The target is an acyl carrier protein from Actinomycetes: MADRQYIVESVQQRLREVVPDLREETLDADKDLREFAGFDSLGVLEILVWLESEFSLVIPDEELNIDNFSSVGKMADYVVDHR

The starting design is an antibody Fv, with its heavy chain (HC) and light chain (LC) each numbered sequentially: VH: QVQLVQSGAEVKKPGSSVKVSCKASGGSISNFGVSWVRQAPGQGLEWMGWISLELGRTNYAQKFQGRVIITADESSNTAYMELNSLKSEDTAVYYCAKDLGPDLLGQLPIYLGAMDIWGQGTMVTVSS VL: DIVLTQTPLSLPVSLGDQASISCRSSQSLQTRLQKNFLHWYLQKPGQSPKLLIYKASERASGVPDRFSGSGSGTDFTLKISRVEAEDLGVYFCSQEFSGRGVTFGAGTKLELK

Here is the predicted structure of the unmutated complex.
């Protein structure tokens, strides 16, 4: 079972691959990703689909919103809490 | 009530370029995505690329990457598609089309890739 | 890339028949989400395509209720309960994901016997 730090690093790497504005960013776990223009609904959808596949999750429709996943830390916490 | 009106038919020589315009009315192109789709005579539909001024995004189908340039001018409410290095197999009707608009997947705004409003098409003929 | 396989490629009918057209999507997307990005169009001869069904089952504005769409996972179906002359033409399915691009099926020609 992957620990939280492994999940954080995995999410950071994927975000840099998917969202060009983030390619050279440090992406501290608490950093609000909504501050980046490239972190839009298309980018969020792609990262959420990846989270489901990578960590064998299903995110209910009522939880699909940008605010629940607005930082690397929130994404990692979601994975830890729902796997 | 959005309408899309395209520029007129063109006859081009191989190796040249064509730029097709797509003027929107009844809505601002800054508020919806615009796709370009072509159809060779007797053939199916082929997506070429997409622009969204709202998202600041432009994407191209791999087949056209490097040959197609899609732009939009908010002040004239017009999108453009330029196809370079034309070949005879580029002979087709070229359509612009509006995305249906933002929808929700849960609470997440998304663009469906559903094209609800289409231009009338622009015939581009490439022959020597 | 998503591959959409339509069957049949040609569907001869008599007016008043029920018609059924299939679209199968490759498994390159998350299956639970694919229906949200699966759409159907009709192109009549000499016309631009017209959106019929979006999100697998939602009728576009002005589309008669004799058209219905269904499916989930990778298998999708368009049905016409009673074919009318105005329904003849070529039907295309399409799918998109996350701005990556739209893929069209090859089309199904609905034509009179």
């Amino acid at each position: 079972m992957a620990d939280r730090q492994y999940i954080v690093e995995s999410v950071q790497q994927r975000l840099r691959e998917v969202v060009p504005d983030l390619r050279e960013e440090t992406l501290d776990a608490d950093k609000d990703l909504r501050e980046f223009a490239g972190f839009d609904s298309l980018g969020v959808l792609e990262i959420l689909v990846w989270l489901e596949s990578e960590f064998s999750l299903v995110i209910p429709d009522e939880e699909l919103n940008i605010d629940n996943f607005s930082s690397v830390g929130k994404m990692a916490d979601y994975v830890v809490d729902h796997r | 009530q959005v309408q899309l009106v395209q520029s007129g038919a063109e006859v081009k020589k191989p190796g040249s370029s064509v730029k097709v315009s797509c003027k929107a009315s009844g809505g601002s192109i800054s508020n919806f995505g615009v796709s370009w789709v072509r159809q060779a005579p007797g053939q199916g539909l082929e997506w070429m690329g997409w622009i969204s001024l709202e998202l600041g995004r432009t994407n191209y189908a791999q087949k056209f990457q490097g040959r197609v340039i899609i732009t939009a001018d908010e002040s004239s409410n017009t999108a453009y598609m330029e196809l370079n290095s034309l070949k005879s197999e580029d002979t087709a009707v070229y359509y612009c089309a509006k995305d249906l608009g933002p929808d929700l997947l849960g609470q997440l705004p998304i663009y469906l890739g559903a094209m609800d409003i289409w231009g009338q098409g622009t015939m581009v003929t490439v022959s020597s | 890339d998503i591959v959409l396989t339509q069957t049949p490629l040609s569907l001869p009918v008599s007016l008043g028949d029920q018609a059924s057209i299939s679209c199968r999507s490759s498994q390159s997307l998350q299956t639970r989400l694919q229906k949200n990005f699966l759409h159907w169009y009709l192109q009549k001869p000499g016309q631009s395509p017209k959106l019929l069904i979006y999100k697998a089952s939602e009728r576009a504005s002005g589309v008669p209720d004799r058209f219905s769409g269904s499916g989930s996972g990778t298998d999708f179906t368009l049905k016409i309960s009673r074919v009318e002359a105005e329904d003849l033409g070529v039907y295309f399915c399409s799918q998109e994901f996350s701005g990556r691009g739209v893929t069209f099926g090859a089309g199904t020609k609905l034509e009179l016997k």

All structures and effects here are computed, not measured, with each effect resting on a structure prediction model's score for the interface.

HC Gly106His + HC Leu108Val is far inferior to the starting design by the score. In CDR-H3, Leu108 lies against target Ser41, Val44 and Leu45 and shares a backbone hydrogen bond with target Leu64, while Gly106 only grazes target Asp61 and Leu64. The mutant cannot be placed reliably on the target. Valine may be too short, or histidine may crowd the loop, but the effects cannot be separated. The start remains the working design.

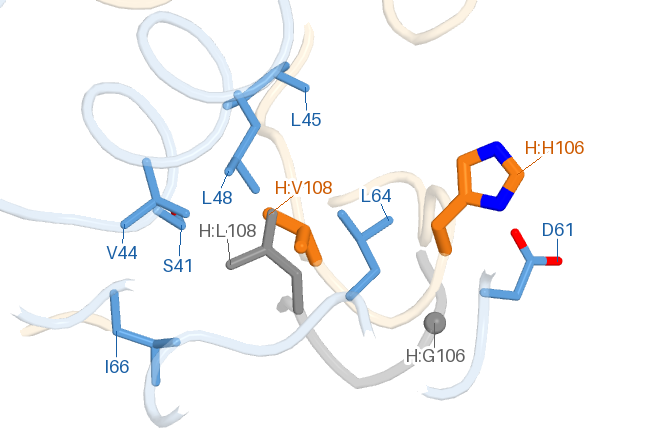
HC Gly106His + HC Leu108Val near target Ser41, Val44, Leu45 and Leu64, with old side chains gray, new ones orange and target residues blue. In every panel, a dashed line is a polar contact in that particular model; the discussion ignores those that don't recur across predictions.

HC Leu55Arg + LC Phe97Arg scores as inferior to the working design. HC Leu55, in CDR-H2, rests on target Asp40 and Leu42, whereas the arginine merely brushes target Arg34, Phe36 and Ala37. LC position 97 makes no lasting contact in either form. HC Arg57 shifts its packing from target Leu42 to Asp40, and LC Leu33 picks up target Leu45. Poorer coverage of the hydrophobic Leu42 is a plausible cost.

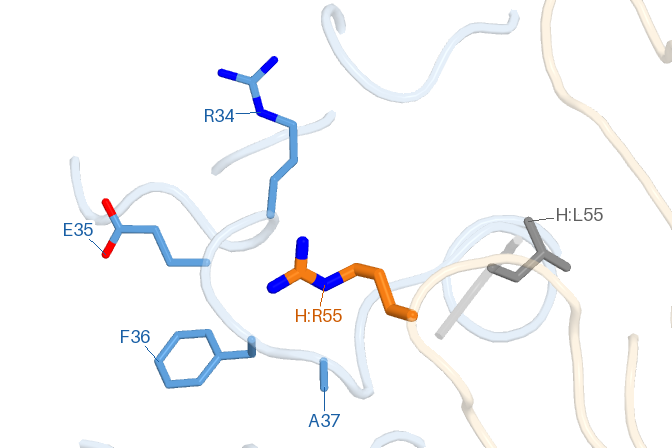
HC Leu55Arg with target Arg34, Glu35, Phe36 and Ala37, the old binder laid onto the new pose.

With LC Leu33Arg, the score is far inferior. This CDR-L1 leucine contacts Val49 on a target helix, and the model finds no dependable arrangement for the mutant. Since the replacement stands alone, it suggests that a long, charged side chain is poorly suited to this nonpolar spot.

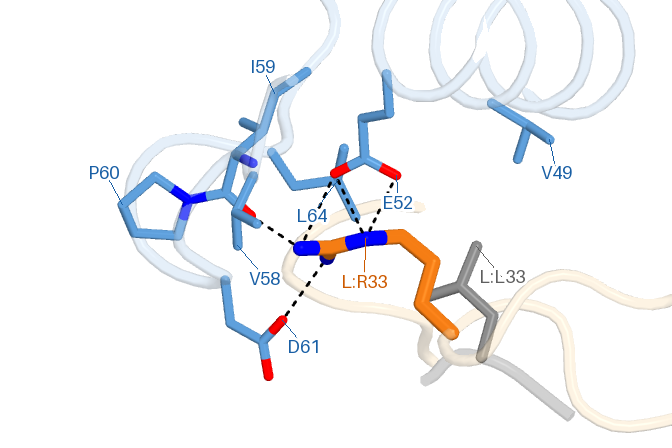
LC Leu33Arg near target Val49, Glu52, Asp61 and Leu64.

HC Leu108Thr + LC Arg100Gln is greatly inferior by the score. Threonine puts a shorter, polar group where leucine meets target Val44 and Leu45. Glutamine removes the CDR-L3 charge that pairs with target Glu46, though that charge also sits near the like-charged target Arg14. The mutant's placement is uncertain, and either replacement could be responsible.

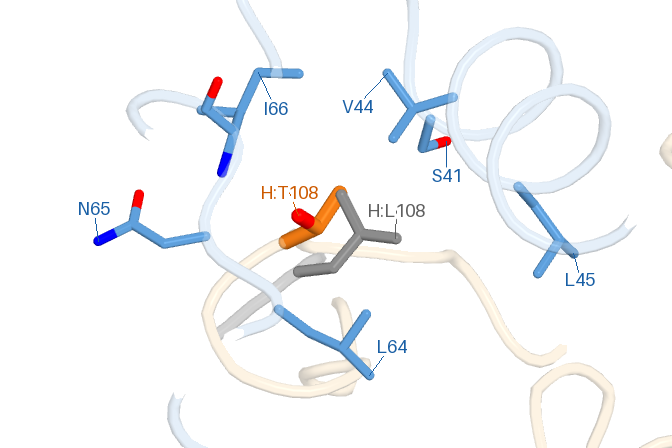
HC Leu108Thr among target Ser41, Val44, Leu45 and Leu64.

The score rates HC Leu55Gly + HC Ile110Leu inferior. Glycine removes the side chain that covers target Asp40 and Leu42, while the other replacement reshapes a CDR-H3 residue that scarcely reaches target Leu45. No trustworthy complex emerges. Both mutants lacking HC Leu55 decline, which hints that its packing is useful, although neither isolates it.

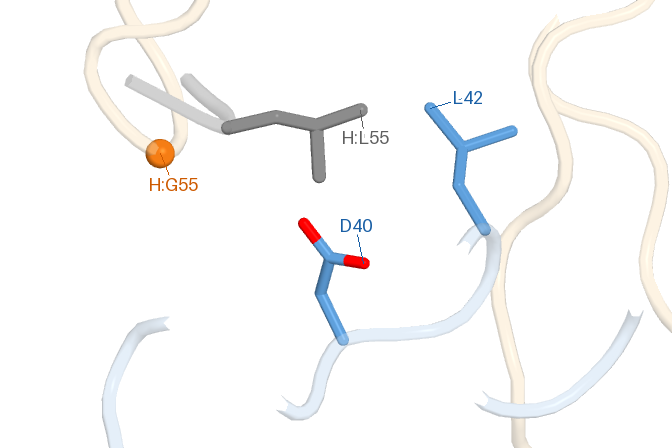
HC Leu55Gly beside target Asp40 and Leu42, with the mutant laid onto the working design's pose.

HC Gln107Leu + HC Pro109Gly proves far inferior by the score. Gln107 hydrogen-bonds to the backbone of target Glu62, pairs its own backbone with that of target Leu64, and leans on target Asn65. Pro109 meets target Ser41 through packing and a backbone hydrogen bond. The mutant has no well-defined placement, perhaps because it loses a polar side chain, or because glycine loosens CDR-H3.

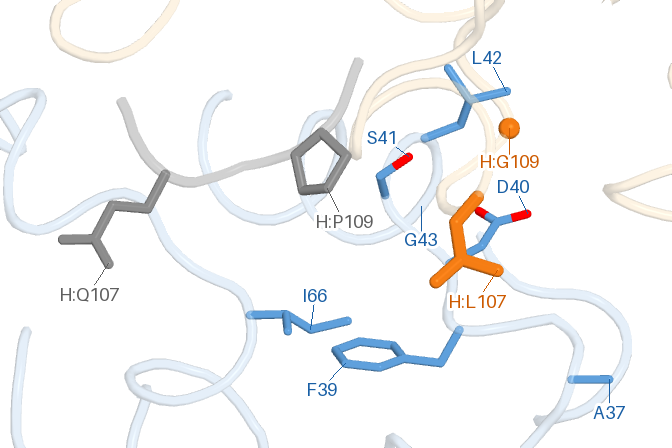
HC Gln107Leu + HC Pro109Gly laid onto the working design's pose, with target Asp40, Ser41, Leu42 and Ile66.

HC Gly106Pro alone gives a far inferior score. The glycine's faint contacts with target Asp61 and Leu64 do not explain so large a drop, and the mutant's contacts cannot be read with confidence. Glycine allows backbone angles that proline forbids and leaves room that other residues fill, so the loop's shape may depend on it.

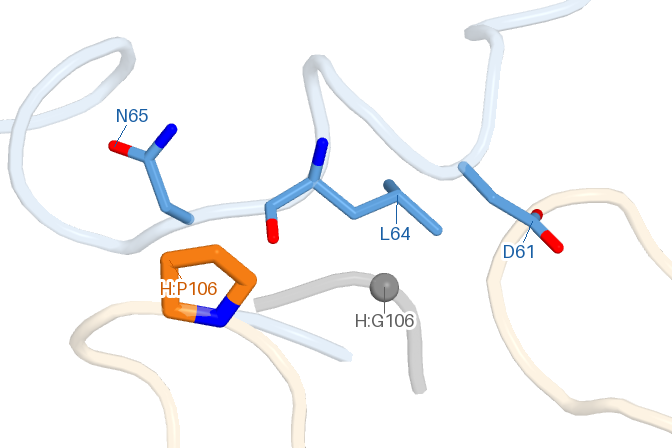
HC Gly106Pro near target Asp61, Leu64 and Asn65, overlaid on the working design's pose.

For HC Leu108Ala + LC Arg32Phe, the score is again far inferior. LC Arg32, in CDR-L1, forms salt bridges with target Glu52 and Asp61 and a hydrogen bond to the backbone of target Ile59. A phenyl ring can supply none of these, and alanine strips away most of HC Leu108's hydrophobic surface. Either loss could account for the lack of a reliable complex.

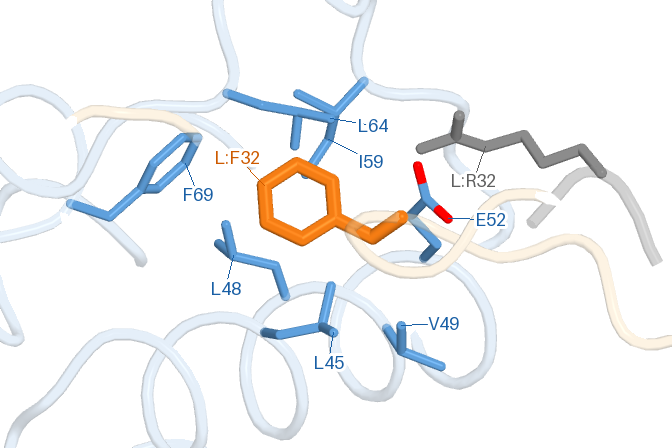
LC Arg32Phe near target Leu48, Glu52, Ile59 and Leu64, overlaid on the working design's pose.

LC Gln30Leu + LC Arg100Tyr comes out far inferior by the score. Gln30 only skims target Val49 and Ser53, whereas Arg100 makes the salt bridge to target Glu46, which tyrosine cannot form. With the mutant's position unresolved, the lost charge cannot be distinguished from a disturbance of CDR-L1.

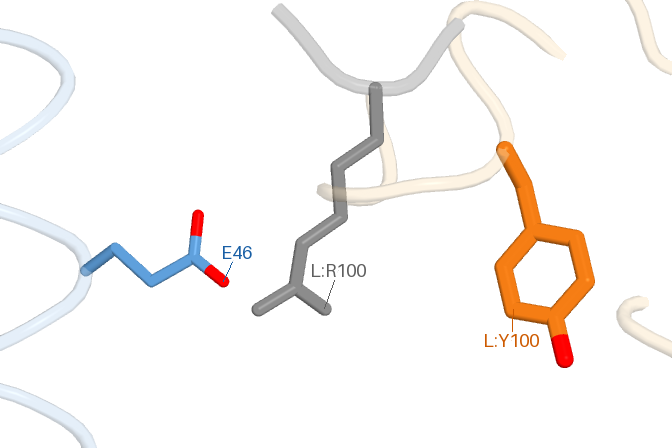
LC Arg100Tyr beside target Glu46, with the mutant laid onto the working design's pose.

By itself, HC Gln107Leu scores as far inferior. Leucine could in principle keep the backbone pairing with target Leu64, but it has no side-chain amide to offer the backbone of target Glu62, and the model cannot settle on a complex. This replacement is enough to explain the earlier drop alongside HC Pro109Gly, so that mutant says little about the proline.

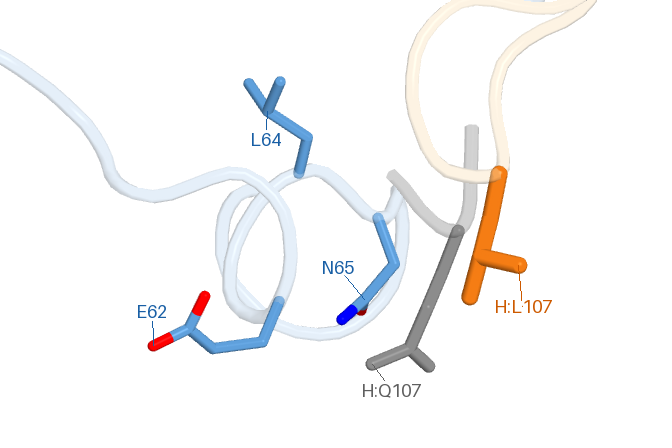
HC Gln107Leu with target Glu62, Leu64 and Asn65.

HC Gln107Tyr + HC Ile110Asn is inferior by a wide margin on the score. Tyrosine brings a bulky ring to where glutamine fits along target Glu62, Leu64 and Asn65, and asparagine puts a polar group near target Leu45. The new contacts are uncertain. The result fits a preference for glutamine, though the asparagine may contribute.

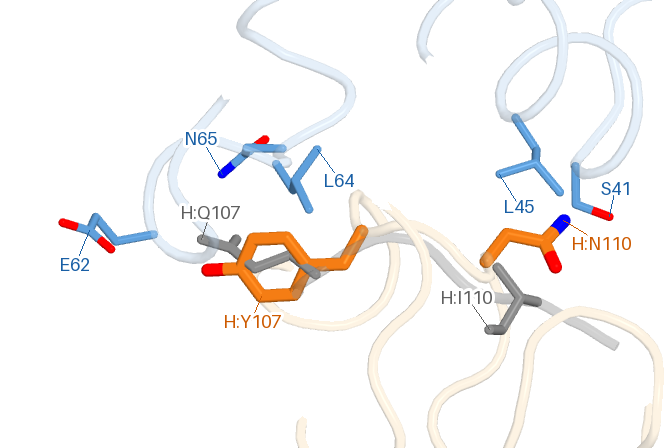
HC Gln107Tyr + HC Ile110Asn near target Leu45, Glu62, Leu64 and Asn65.

HC Pro109Leu + LC Glu58Asp is superior by the score and becomes the working design. HC Leu109 keeps the backbone hydrogen bond to target Ser41 without proline's packing, and LC position 58, in CDR-L2, has no persistent contact before or after. New packing appears between HC Arg57 and target Asp40, LC Thr31 and target Val49, and LC Leu33 and target Leu45, while HC Leu108 loses its backbone bond to target Leu64. The gain may come from this resettling of the interface, but neither replacement can be credited alone.

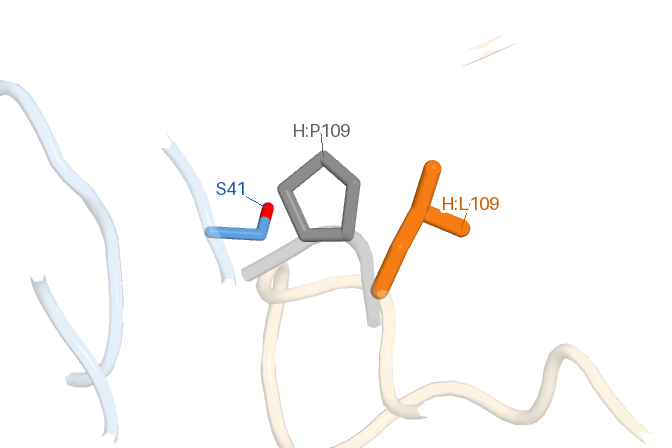
HC Pro109Leu beside target Ser41.

Adding LC Ser98Leu gives a superior score, and it too is carried forward. The CDR-L3 serine touches only target Glu46, while leucine keeps that contact and extends to target Leu45 and Val49. These residues lie about one helical turn apart and form a nonpolar patch, which the larger side chain probably buries more fully.

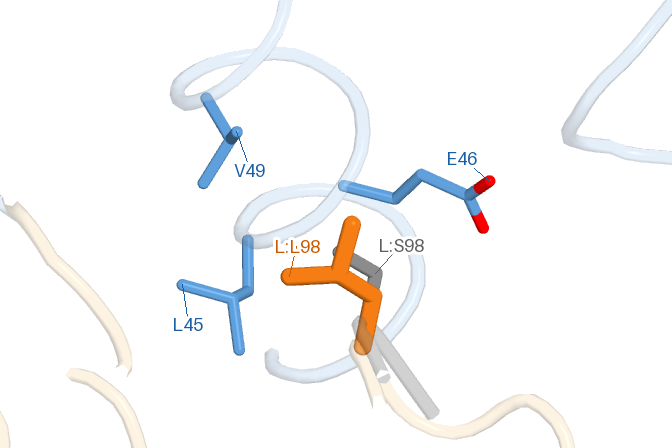
LC Ser98Leu with target Leu45, Glu46 and Val49.

Against this working design, LC Arg32Val + LC Leu98Asp scores as far inferior. Arg32 now pairs with target Glu52, lies against target Val58 and hydrogen-bonds to the backbone of target Ile59. Valine lacks both its reach and its charge. Aspartate trades Leu98's nonpolar surface for a negative charge that would sit near target Glu46. Both changes are plausibly harmful, but no reliable complex is available to show how.

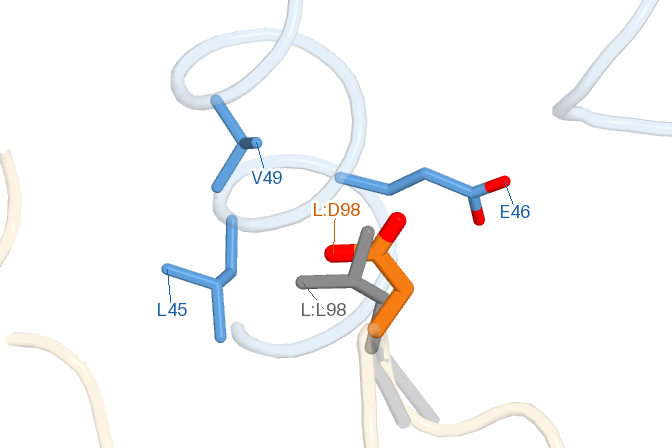
LC Leu98Asp with target Leu45, Glu46 and Val49.

LC Arg100Tyr + LC Gly101Arg is superior by the score, and both replacements enter the working design. Tyr100 gives up the salt bridge with target Glu46, removes a positive charge from beside target Arg14, and settles against target Leu42. LC position 101 makes no consistent contact as either residue, while HC Ile110 now packs against target Leu45. Added burial and reduced repulsion may outweigh the lost ion pair. The same tyrosine appears in the far inferior mutant with LC Gln30Leu, so the partner replacement or the changed background evidently matters.

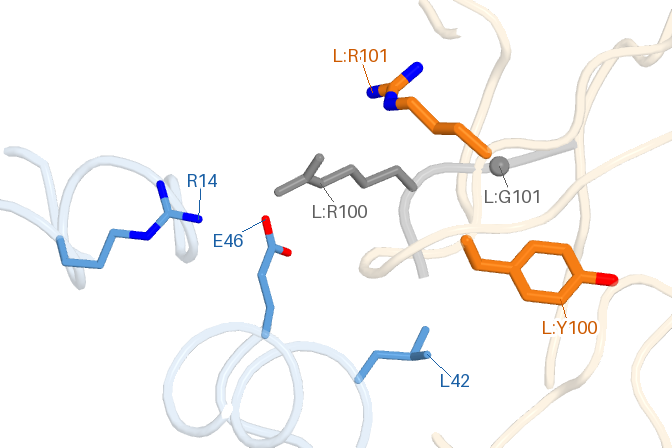
LC Arg100Tyr + LC Gly101Arg near target Arg14, Leu42 and Glu46.

HC Leu108Trp + LC Leu33Phe is far inferior by the score. Tryptophan reaches target Leu48 and Ile66 and hydrogen-bonds to the backbone of target Ser41, but gives up leucine's contact with target Leu45. Phenylalanine meets the same target residues as LC Leu33: Leu45, Leu48, Val49, Glu52 and Leu64. LC Arg32 regains its salt bridge to target Asp61, yet HC Leu109 loses its bond to target Ser41 and LC Thr31 leaves target Val49. The larger rings may push neighboring residues out of place, so new contacts need not mean a better fit.

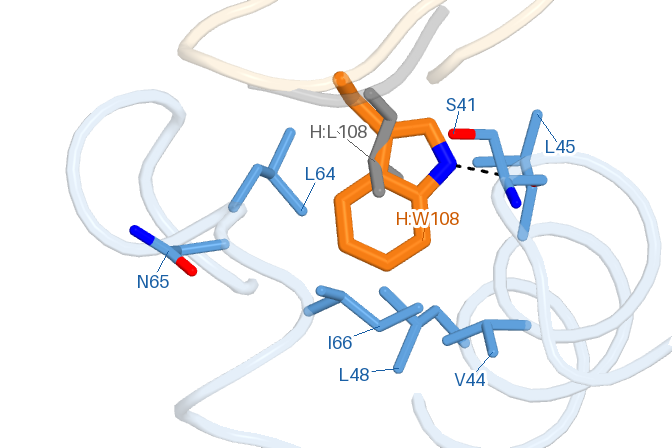
HC Leu108Trp among target Ser41, Val44, Leu45, Leu48 and Ile66.

The best design overall carries HC Pro109Leu + LC Glu58Asp + LC Ser98Leu + LC Arg100Tyr + LC Gly101Arg. It is far superior to the start by the score, and its interface is predicted with confidence.

Its sequence is: VH: QVQLVQSGAEVKKPGSSVKVSCKASGGSISNFGVSWVRQAPGQGLEWMGWISLELGRTNYAQKFQGRVIITADESSNTAYMELNSLKSEDTAVYYCAKDLGPDLLGQLLIYLGAMDIWGQGTMVTVSS VL: DIVLTQTPLSLPVSLGDQASISCRSSQSLQTRLQKNFLHWYLQKPGQSPKLLIYKASDRASGVPDRFSGSGSGTDFTLKISRVEAEDLGVYFCSQEFLGYRVTFGAGTKLELK

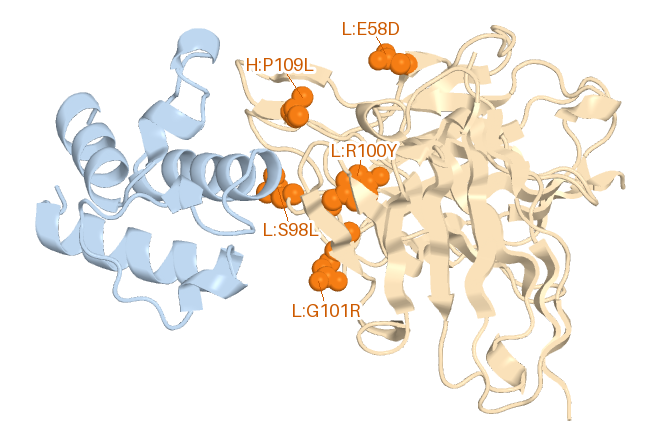
The whole final complex, with the target pale blue, the binder pale orange and side chains that differ from the start as orange spheres.

The predictions favor a binder that covers the target's helical face around Leu42, Val44, Leu45 and Val49 with well-fitted hydrophobic side chains. Leucines at HC 108, LC 33 and LC 98 form the center, supported by HC Ile110 and LC Thr31, and LC Leu98 is the only gain traced to a single replacement. HC Trp50, HC Leu55 and LC Tyr100 surround target Leu42, although the tyrosine is favored only in a design that also has LC Arg101. HC Leu105 rests on target Leu64.

Around this center, the predictions favor specific polar partners: LC Arg32 for target Glu52 and the Ile59 backbone, HC Arg57 for target Asp40, HC Gln107 along target Leu64 and Asn65, and a backbone hydrogen bond from HC 109 to target Ser41. They also favor keeping glycine at HC 106. The clearest things to avoid are arginine at LC 33, proline at HC 106 and leucine at HC 107. With less certainty, because the evidence comes from paired replacements, the predictions disfavor shrinking or enlarging HC Leu108, giving up HC Leu55 or LC Arg32, and placing an acid at LC 98 beside target Glu46.